# An antibody against a Bacillaceae HMA domain

A proline sits in a loop of this HMA domain-containing protein from Bacillaceae, offering a rigid, nonpolar ring between a glutamate-bearing helix and the edge of a sheet. Our binder, an antibody Fv, approaches this site through its heavy-chain loops. All structures here are predictions, and every outcome is computed from them rather than measured.

Target sequence: MMKAVLQIEPLGCAGCVKKIEDHLSQLNGVKSVNVFPQLGKVRMVFDQTKVNEERLEKTMSTLGFPVISIRN

Starting antibody: VH: EVQLQQSGPGLVKPSQTLSLTCAISGDSISSRVVFWNWIRQSPSRGLEWLGRTYVRYAQVNDYAVSVKSRITINPDTSKNQFSLQLNSVTPEDTAVYYCARMSYLTIGGSLYRYTDVWGQGTMVTVSS VL: QAVVTQPASVSGSPGQSITISCTGTSSDVLYYGGVSWYQQHPGKAPKLIIYENSNRPSGISYRFSGSKSGNTASLTISGLQAEDEANYYCSSYGGGLSFGGGTKVTVL

Structure prediction before any mutation:
């Protein structure tokens, strides 16, 4: 299991939080997703044998939330 | 050194499409920490942000509400350029148009953002 | 359209300090985003002089300083010089970039 924090722009809408949580949680290997909208942080726990940081970043970009940095 | 070089016509007739291009040197259009913007300036409205594009893994565009129905920003990753198209222009679209780089920096968990590089500006006049 | 406001003009004599205000049009406008300041001389593109309230980019004189308190940001130019005569714009970030109307600084 691997932990990561994705930095995005701070979010101003509650619907954006659910959109991120729902789509990331659907990815095979993702164990948990916690979104901190005022900080623009997305805390992830995932199985690195099933999903990697690149796929998490691509998913976020496709949802319209570019990932500025990733911290492990 | 990062530079933004603008090109495009300076005169556009009403109802036509305004088209401008911004060429990037010294940086990549697909950089993770950068958004590419179009901003315009007129005596009556001052500086006005029009929109931006981000293109690392997917194109993410945001447009100002005031122009959202008429604007398109297109990145061209193969040429390291991005363009502005503004449809159905009127004399109110007369302005100096700038492209600009907005950079992001994360230090100690804090997010910093700044628009540090501007193109030279293109005066566009909309007149019959 | 502006979500931030600035005075139209400010003047000072050489060597003095002047301050330009940037105030949100509603009480929480500046809460979520940092304020940036730009200097613009006639015929030239805006130049970033302060970002995220108080940070100076490399190459910007220490005579320029910025602060934010509540819903008002301020740019201070100390030791005013003839070359400081220009237009100055504040901007805020919140769902996009918003600019103030600009302040003409005149050096007397």
């Amino acid at each position: 299991m691997m932990k990561a924090v994705l930095q995005i722009e701070p979010l101003g809408c509650a619907g954006c939080v659910k959109k991120i949580e729902d789509h990331l949680s659907q990815l095979n290997g993702v164990k948990s997703v916690n979104v901190f909208p005022q900080l623009g942080k997305v805390r992830m726990v995932f199985d690195q044998t099933k999903v990697n940081e690149e796929r998490l970043e691509k998913t976020m970009s496709t949802l319209g939330f570019p990932v500025i940095s990733i911290r492990n | 050194e990062v530079q933004l070089q603008q090109s495009g016509p300076g005169l556009v007739k009403p109802s036509q499409t305004l088209s401008l291009t911004c060429a990037i040197s010294g940086d990549s259009i697909s950089s993770r920490v950068v958004f590419w913007n179009w901003i315009r300036q007129s005596p009556s409205r001052g500086l006005e942000w029009l929109g931006r594009t981000y293109v690392r893994y997917a194109q993410v565009n945001d447009y100002a509400v005031s122009v959202k129905s008429r604007i398109t920003i297109n990145p061209d990753t193969s040429k390291n350029q991005f363009s502005l198209q503004l449809n159905s222009v009127t004399p109110e679209d007369t302005a100096v148009y700038y492209c600009a780089r907005m950079s992001y920096l994360t230090i100690g968990g804090s997010l910093y953002r700044y628009t540090d590089v501007w193109g030279q500006g293109t005066m566009v006049t909309v007149s019959s | 359209q502006a979500v931030v406001t600035q005075p139209a003009s400010v003047s000072g004599s050489p060597g003095q300090s002047i301050t330009i205000s940037c105030t949100g049009t509603s009480s929480d406008v500046l809460y979520y985003g940092g304020v940036s300041w730009y200097q613009q001389h006639p015929g030239k593109a805006p130049k970033l002089i302060i970002y995220e309230n108080s940070n100076r980019p490399s190459g910007i004189s220490y005579r320029f300083s910025g602060s934010k308190s509540g819903n008002t940001a301020s740019l201070t130019i100390s030791g005013l010089q003839a070359e400081d005569e220009a237009n100055y714009y504040c901007s805020s970030y919140g769902g996009g970039l918003s600019f103030g109307g600009g302040t003409k600084v005149t050096v007397l």

Numbering runs sequentially along each chain, without an antibody numbering scheme. Each mutant is built on the current lead, initially the starting design, and compared with it.

## The proline and the neighboring strands

In heavy Y54H/T106V, the original CDR-H2 tyrosine rests on target P66, while the CDR-H3 threonine grazes target Q7, I68 and S69. The pair is likely a setback. Heavy H54 makes no lasting contact, and V106 stays peripheral. Heavy Y57 trades the target helix for P66 and the V67 backbone, and heavy A58 loses target S61. The smaller ring may leave a gap that unsettles the loop.

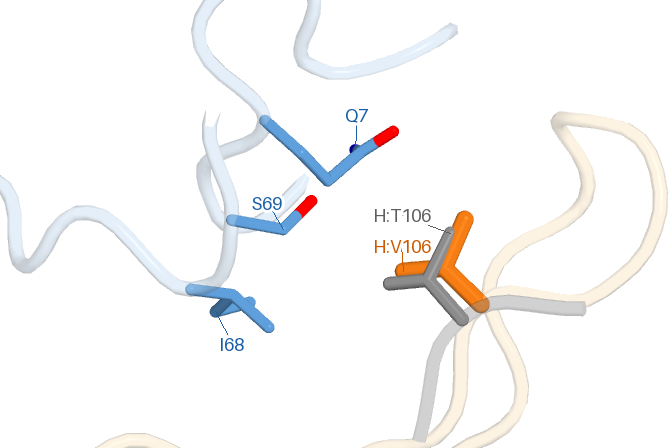
Heavy T106V beside target Q7, I68 and S69, with the old side chain gray, the new one orange and target residues blue. The close-ups each come from a single predicted structure, whose polar contacts are dashed; the text follows the consensus of the predictions, so the two can differ.

Heavy Y57S/L111Y replaces a CDR-H2 ring lying along target E57 and K58, and a CDR-H3 leucine touching target I68. Following these changes, the antibody is predicted to bind far less tightly. No reliable pose emerges. Serine may cover too little of the helix, or tyrosine may crowd the strand.

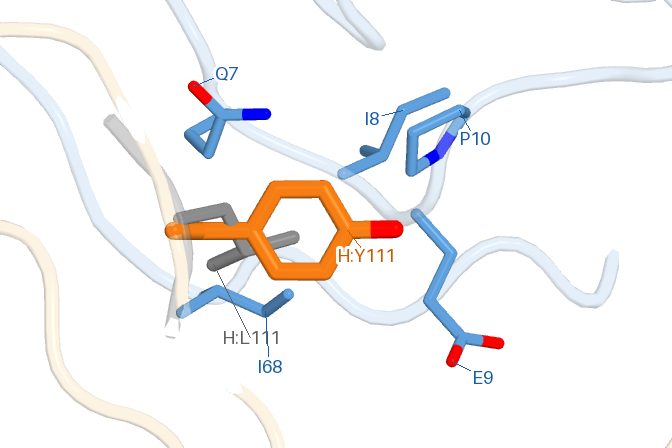
Heavy L111Y, laid onto the earlier design's pose, near target Q7, E9, P10 and I68.

Heavy Y54P/L111M alters the contacts with target P66 and I68, respectively. Here's the takeaway: predicted binding deteriorates sharply. The complex is too uncertain to read, but proline removes the aromatic surface and constrains the backbone, plausibly a greater disturbance than methionine for leucine.

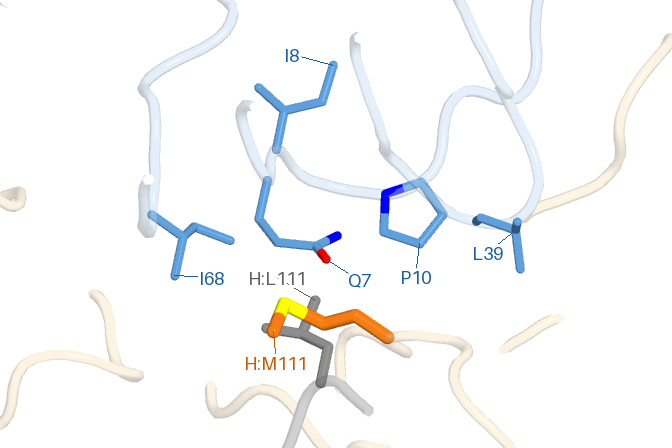
Heavy L111M near target Q7, P10, L39 and I68.

## The glutamates and the loop between them

Heavy R52S/Y57M/V60L changes three CDR-H2 residues. R52 forms a salt bridge with target E9, Y57 lines the helix, and V60 sits against target G64 and P66. Introducing them greatly lowers predicted affinity, leaving no trustworthy pose. Serine cannot replace the positive charge, though the other changes could share the blame.

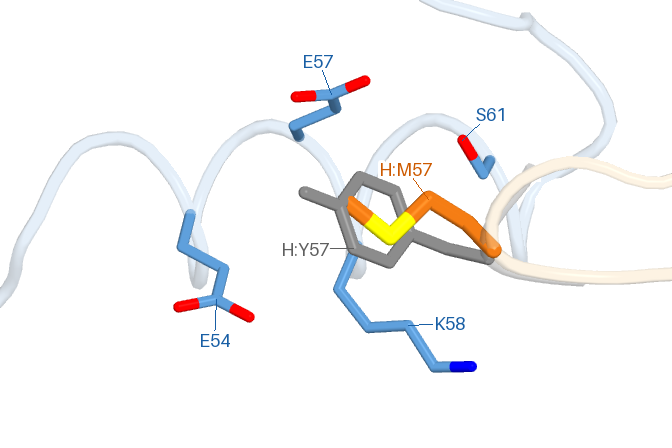
Heavy Y57M beside target E54, E57, K58 and S61.

Heavy R32G/R52F swaps two arginines. R32, in CDR-H1, pairs with target E57 and leans on V67 and I68, while R52 pairs with target E9. Engineered into the current lead, these changes loosen predicted binding severely. The antibody has no dependable placement, perhaps because both glutamates lose a charged partner.

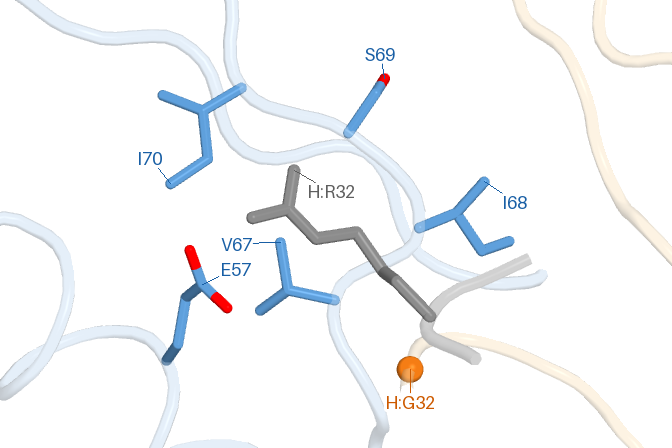
Heavy R32G near target E57, V67, I68 and I70.

Heavy F35L/Y54P/L111F changes both aromatic residues touching target P66, plus the leucine at target I68. This is likely a large setback. No convincing pose results. Aromatic faces generally stack well against proline, so losing them is a reasonable suspect, as is the added bulk at heavy 111.

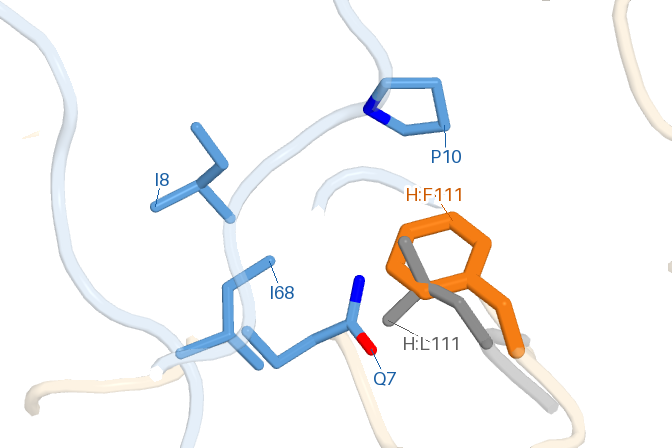
Heavy L111F, laid onto the earlier design's pose, near target Q7, I8, P10 and I68.

In heavy V33W/Y57Q/V60M, the outgoing residues brush target I68, line the helix and cover target G64 and P66, respectively. This antibody is expected to bind much less tightly. Its position is unresolved. Larger side chains at heavy 33 and 60 may not fit, and glutamine lacks tyrosine's broad face.

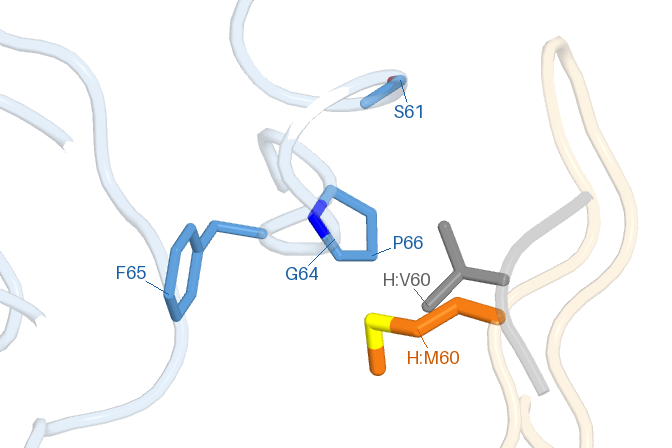
Heavy V60M beside target S61, G64, F65 and P66.

Heavy A58G/Y104Q removes a methyl group touching target S61 and a CDR-H3 tyrosine that hydrogen-bonds to target E9 while contacting I68. The takeaway is that predicted binding deteriorates. Heavy G58 loses contact, and Q104 keeps only target I68. Heavy R56 also loses its salt bridge to target E57, although heavy Y57 gains a hydrogen bond there. Thinner contact with both glutamates may explain the decline.

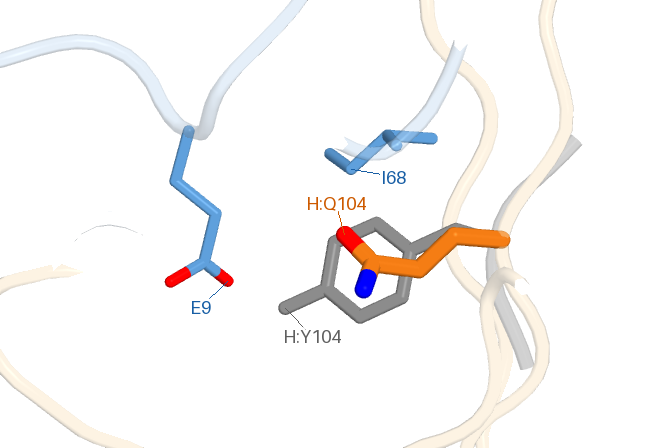
Heavy Y104Q beside target E9 and I68.

Heavy Y54R/R56H changes the ring on target P66 and an arginine paired with target E57. Introducing both keeps predicted affinity about level. Heavy R54 still lies against P66 and hydrogen-bonds to the target V67 backbone, while heavy H56 only skims the helix. Heavy R113 gains a salt bridge to target E9, so gains may offset losses. The current lead stays.

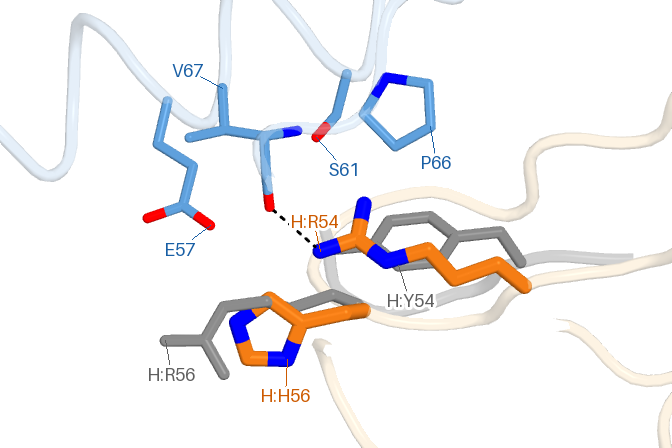
Heavy Y54R/R56H near target E57, S61, P66 and V67.

## The rim and the central contacts

Heavy V33T comes with light Y31A. The valine just reaches target I68, and the CDR-L1 tyrosine has no consistent target contact. Together they tighten predicted binding, and this mutant becomes the current lead. Heavy T33 remains marginal and light A31 makes no steady contact, though heavy L111 now meets target Q7. The contacts offer little explanation.

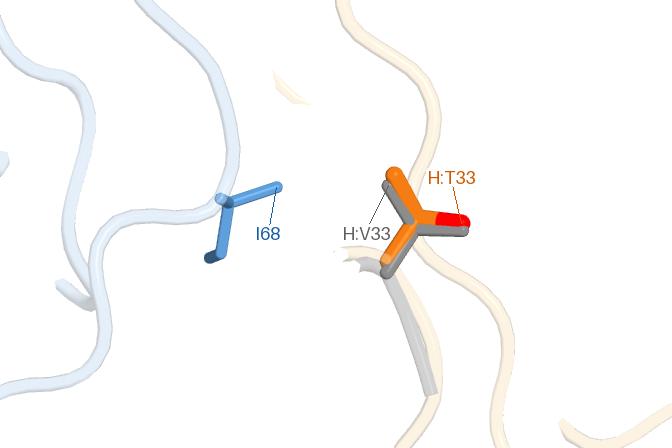
Heavy V33T beside target I68.

Heavy Y54K/Y57N/Y104L replaces the tyrosines at target P66, the helix and E9. This is likely a setback. Heavy K54 keeps P66, but heavy F35 loses it. Heavy N57 retains only target K58, and heavy L104 touches target E9 and I68 without the hydrogen bond. A new salt bridge from heavy R113 to E9 apparently cannot compensate.

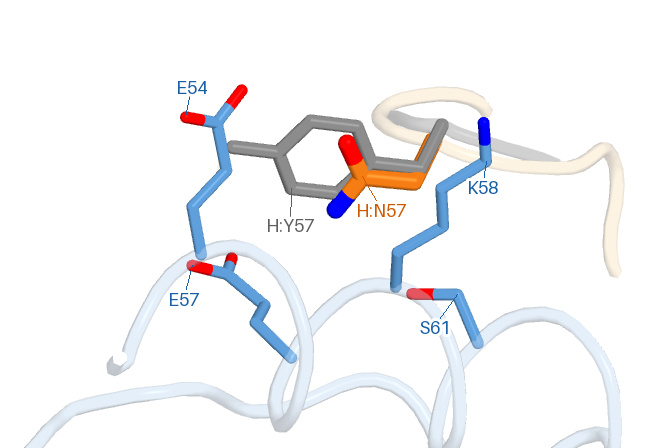
Heavy Y57N beside target E54, E57, K58 and S61.

Heavy R32F/R52N again replaces the arginines paired with target E57 and E9. Following these changes, binding is predicted to be far weaker, with no credible pose. Neither an aromatic ring nor a neutral amide supplies a positive charge, which suggests that at least one of these salt bridges matters greatly.

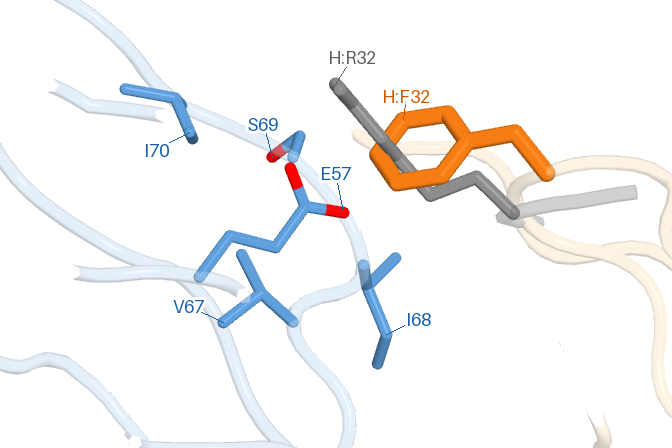
Heavy R32F near target E57, V67, I68 and I70.

In heavy V34A/T106V/Y114R, only T106 starts with a steady contact, a hydrogen bond to target S69 in the current lead. Here the takeaway is that predicted binding improves, and all three changes carry forward. Heavy V106 gives up that bond and nestles against target Q7, while heavy A34 and R114 stay off the target. Heavy R56 lies closer along target E57, and light Y32 loses target Q38. Loop shape may be responsible, but no single change can be credited.

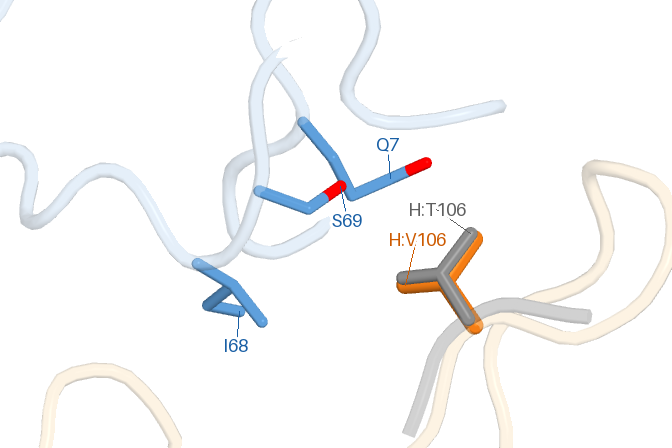
Heavy T106V beside target Q7, I68 and S69.

## The helix face

Heavy Y54L/Y57F changes the tyrosine on target P66 and the one now spanning target E54, E57 and K58. Introducing the pair lowers predicted affinity. Both replacements keep those contacts, and light Y32 regains target Q38, so the cause is not obvious. Leucine may fit the proline less well than a flat ring.

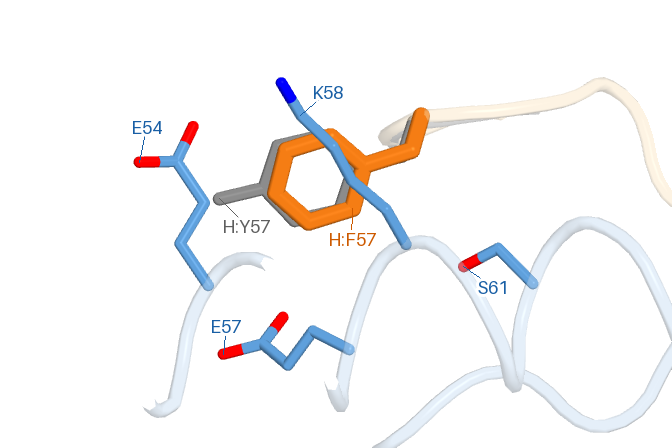
Heavy Y57F beside target E54, E57, K58 and S61.

Heavy Y57F, at that same helix contact, is next paired with light G94F, at a CDR-L3 position with no stable target contact. Engineered into the current lead, they tighten predicted binding, and both are kept. Heavy F57 covers the same residues, light F94 stays off the target, and light Y93 loses a hydrogen bond to target E9. These contacts do not explain the gain, but the result points toward heavy Y54L as the previous mutant's liability.

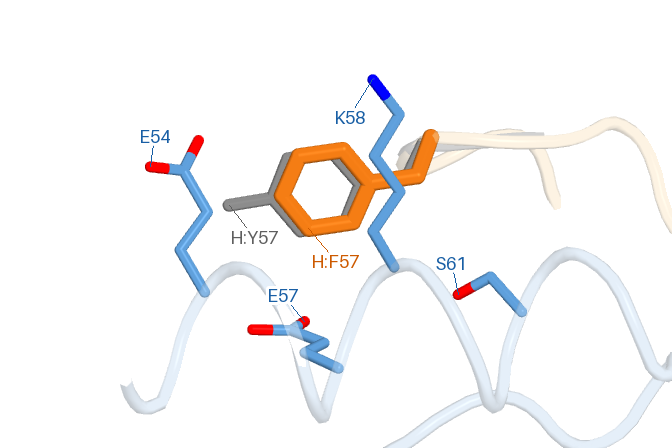
Heavy Y57F against target E54, E57, K58 and S61.

Heavy S30T/F57Y changes a CDR-H1 serine away from the target and returns a hydroxyl to the ring on the helix. It is likely a wash, and the current lead stands. Heavy T30 makes no steady contact, and heavy Y57 touches the same helix residues. The ring seems to matter more than its hydroxyl.

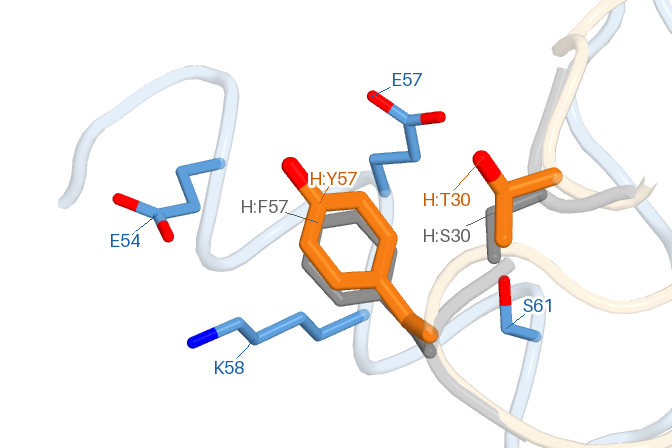
Heavy F57Y and S30T, with target E54, E57, K58 and S61.

Heavy F57Y/V106T changes that ring and a valine now only grazing target Q7, I68 and S69. This antibody is expected to bind about as tightly as the current lead, which stays. Heavy Y57 keeps target E57 and K58 but not E54, and heavy T106 brushes target I68 and S69. Both positions appear to tolerate these similar shapes.

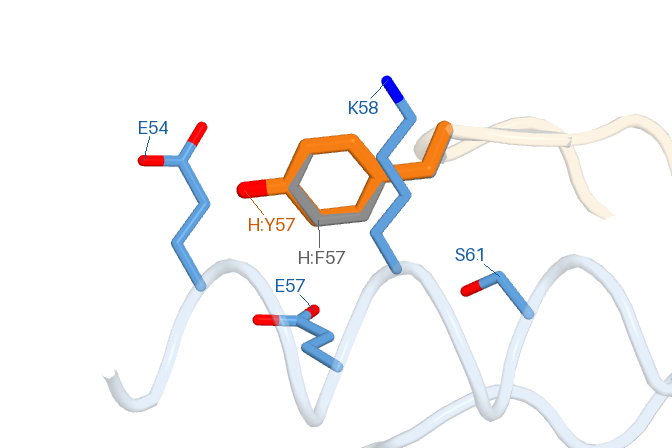
Heavy F57Y near target E54, E57, K58 and S61.

## What this surface wants

The best design carries heavy V33T/V34A/Y57F/T106V/Y114R and light Y31A/G94F. Its interface is confidently modelled, and it is predicted to bind far better than the start.

Final antibody: VH: EVQLQQSGPGLVKPSQTLSLTCAISGDSISSRTAFWNWIRQSPSRGLEWLGRTYVRFAQVNDYAVSVKSRITINPDTSKNQFSLQLNSVTPEDTAVYYCARMSYLVIGGSLYRRTDVWGQGTMVTVSS VL: QAVVTQPASVSGSPGQSITISCTGTSSDVLAYGGVSWYQQHPGKAPKLIIYENSNRPSGISYRFSGSKSGNTASLTISGLQAEDEANYYCSSYFGGLSFGGGTKVTVL

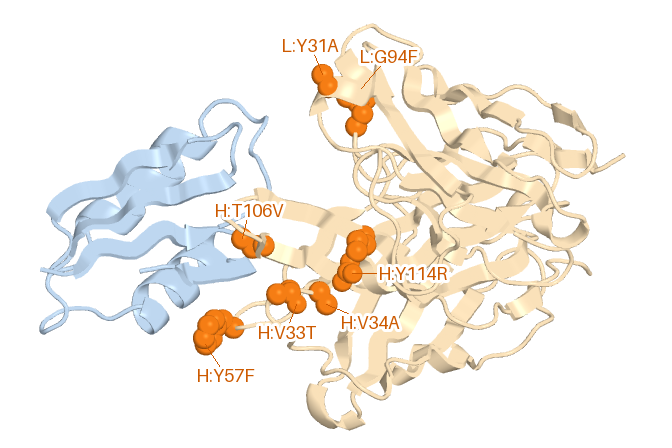
The final complex, with the target pale blue, the binder pale orange and side chains that differ from the start as orange spheres.

Because the changes came in groups, lessons about single positions are inferences. The predictions favor arginines at heavy 32 and 52, facing target E57 and E9, with heavy Y104 adding a hydrogen bond to E9. Around target P66 they favor aromatic heavy F35 and Y54 and compact V60, although arginine at 54 is tolerated alongside heavy R56H. The helix suits phenylalanine or tyrosine at heavy 57, with heavy A58 against target S61, and target I68 suits leucine at heavy 111.

The predicted gains come from combinations that preserve this core while changing its surroundings. The predictions disfavor removing both key arginines, putting proline at heavy 54, giving up the ring at heavy 57, and combinations that enlarge heavy 60 or 111.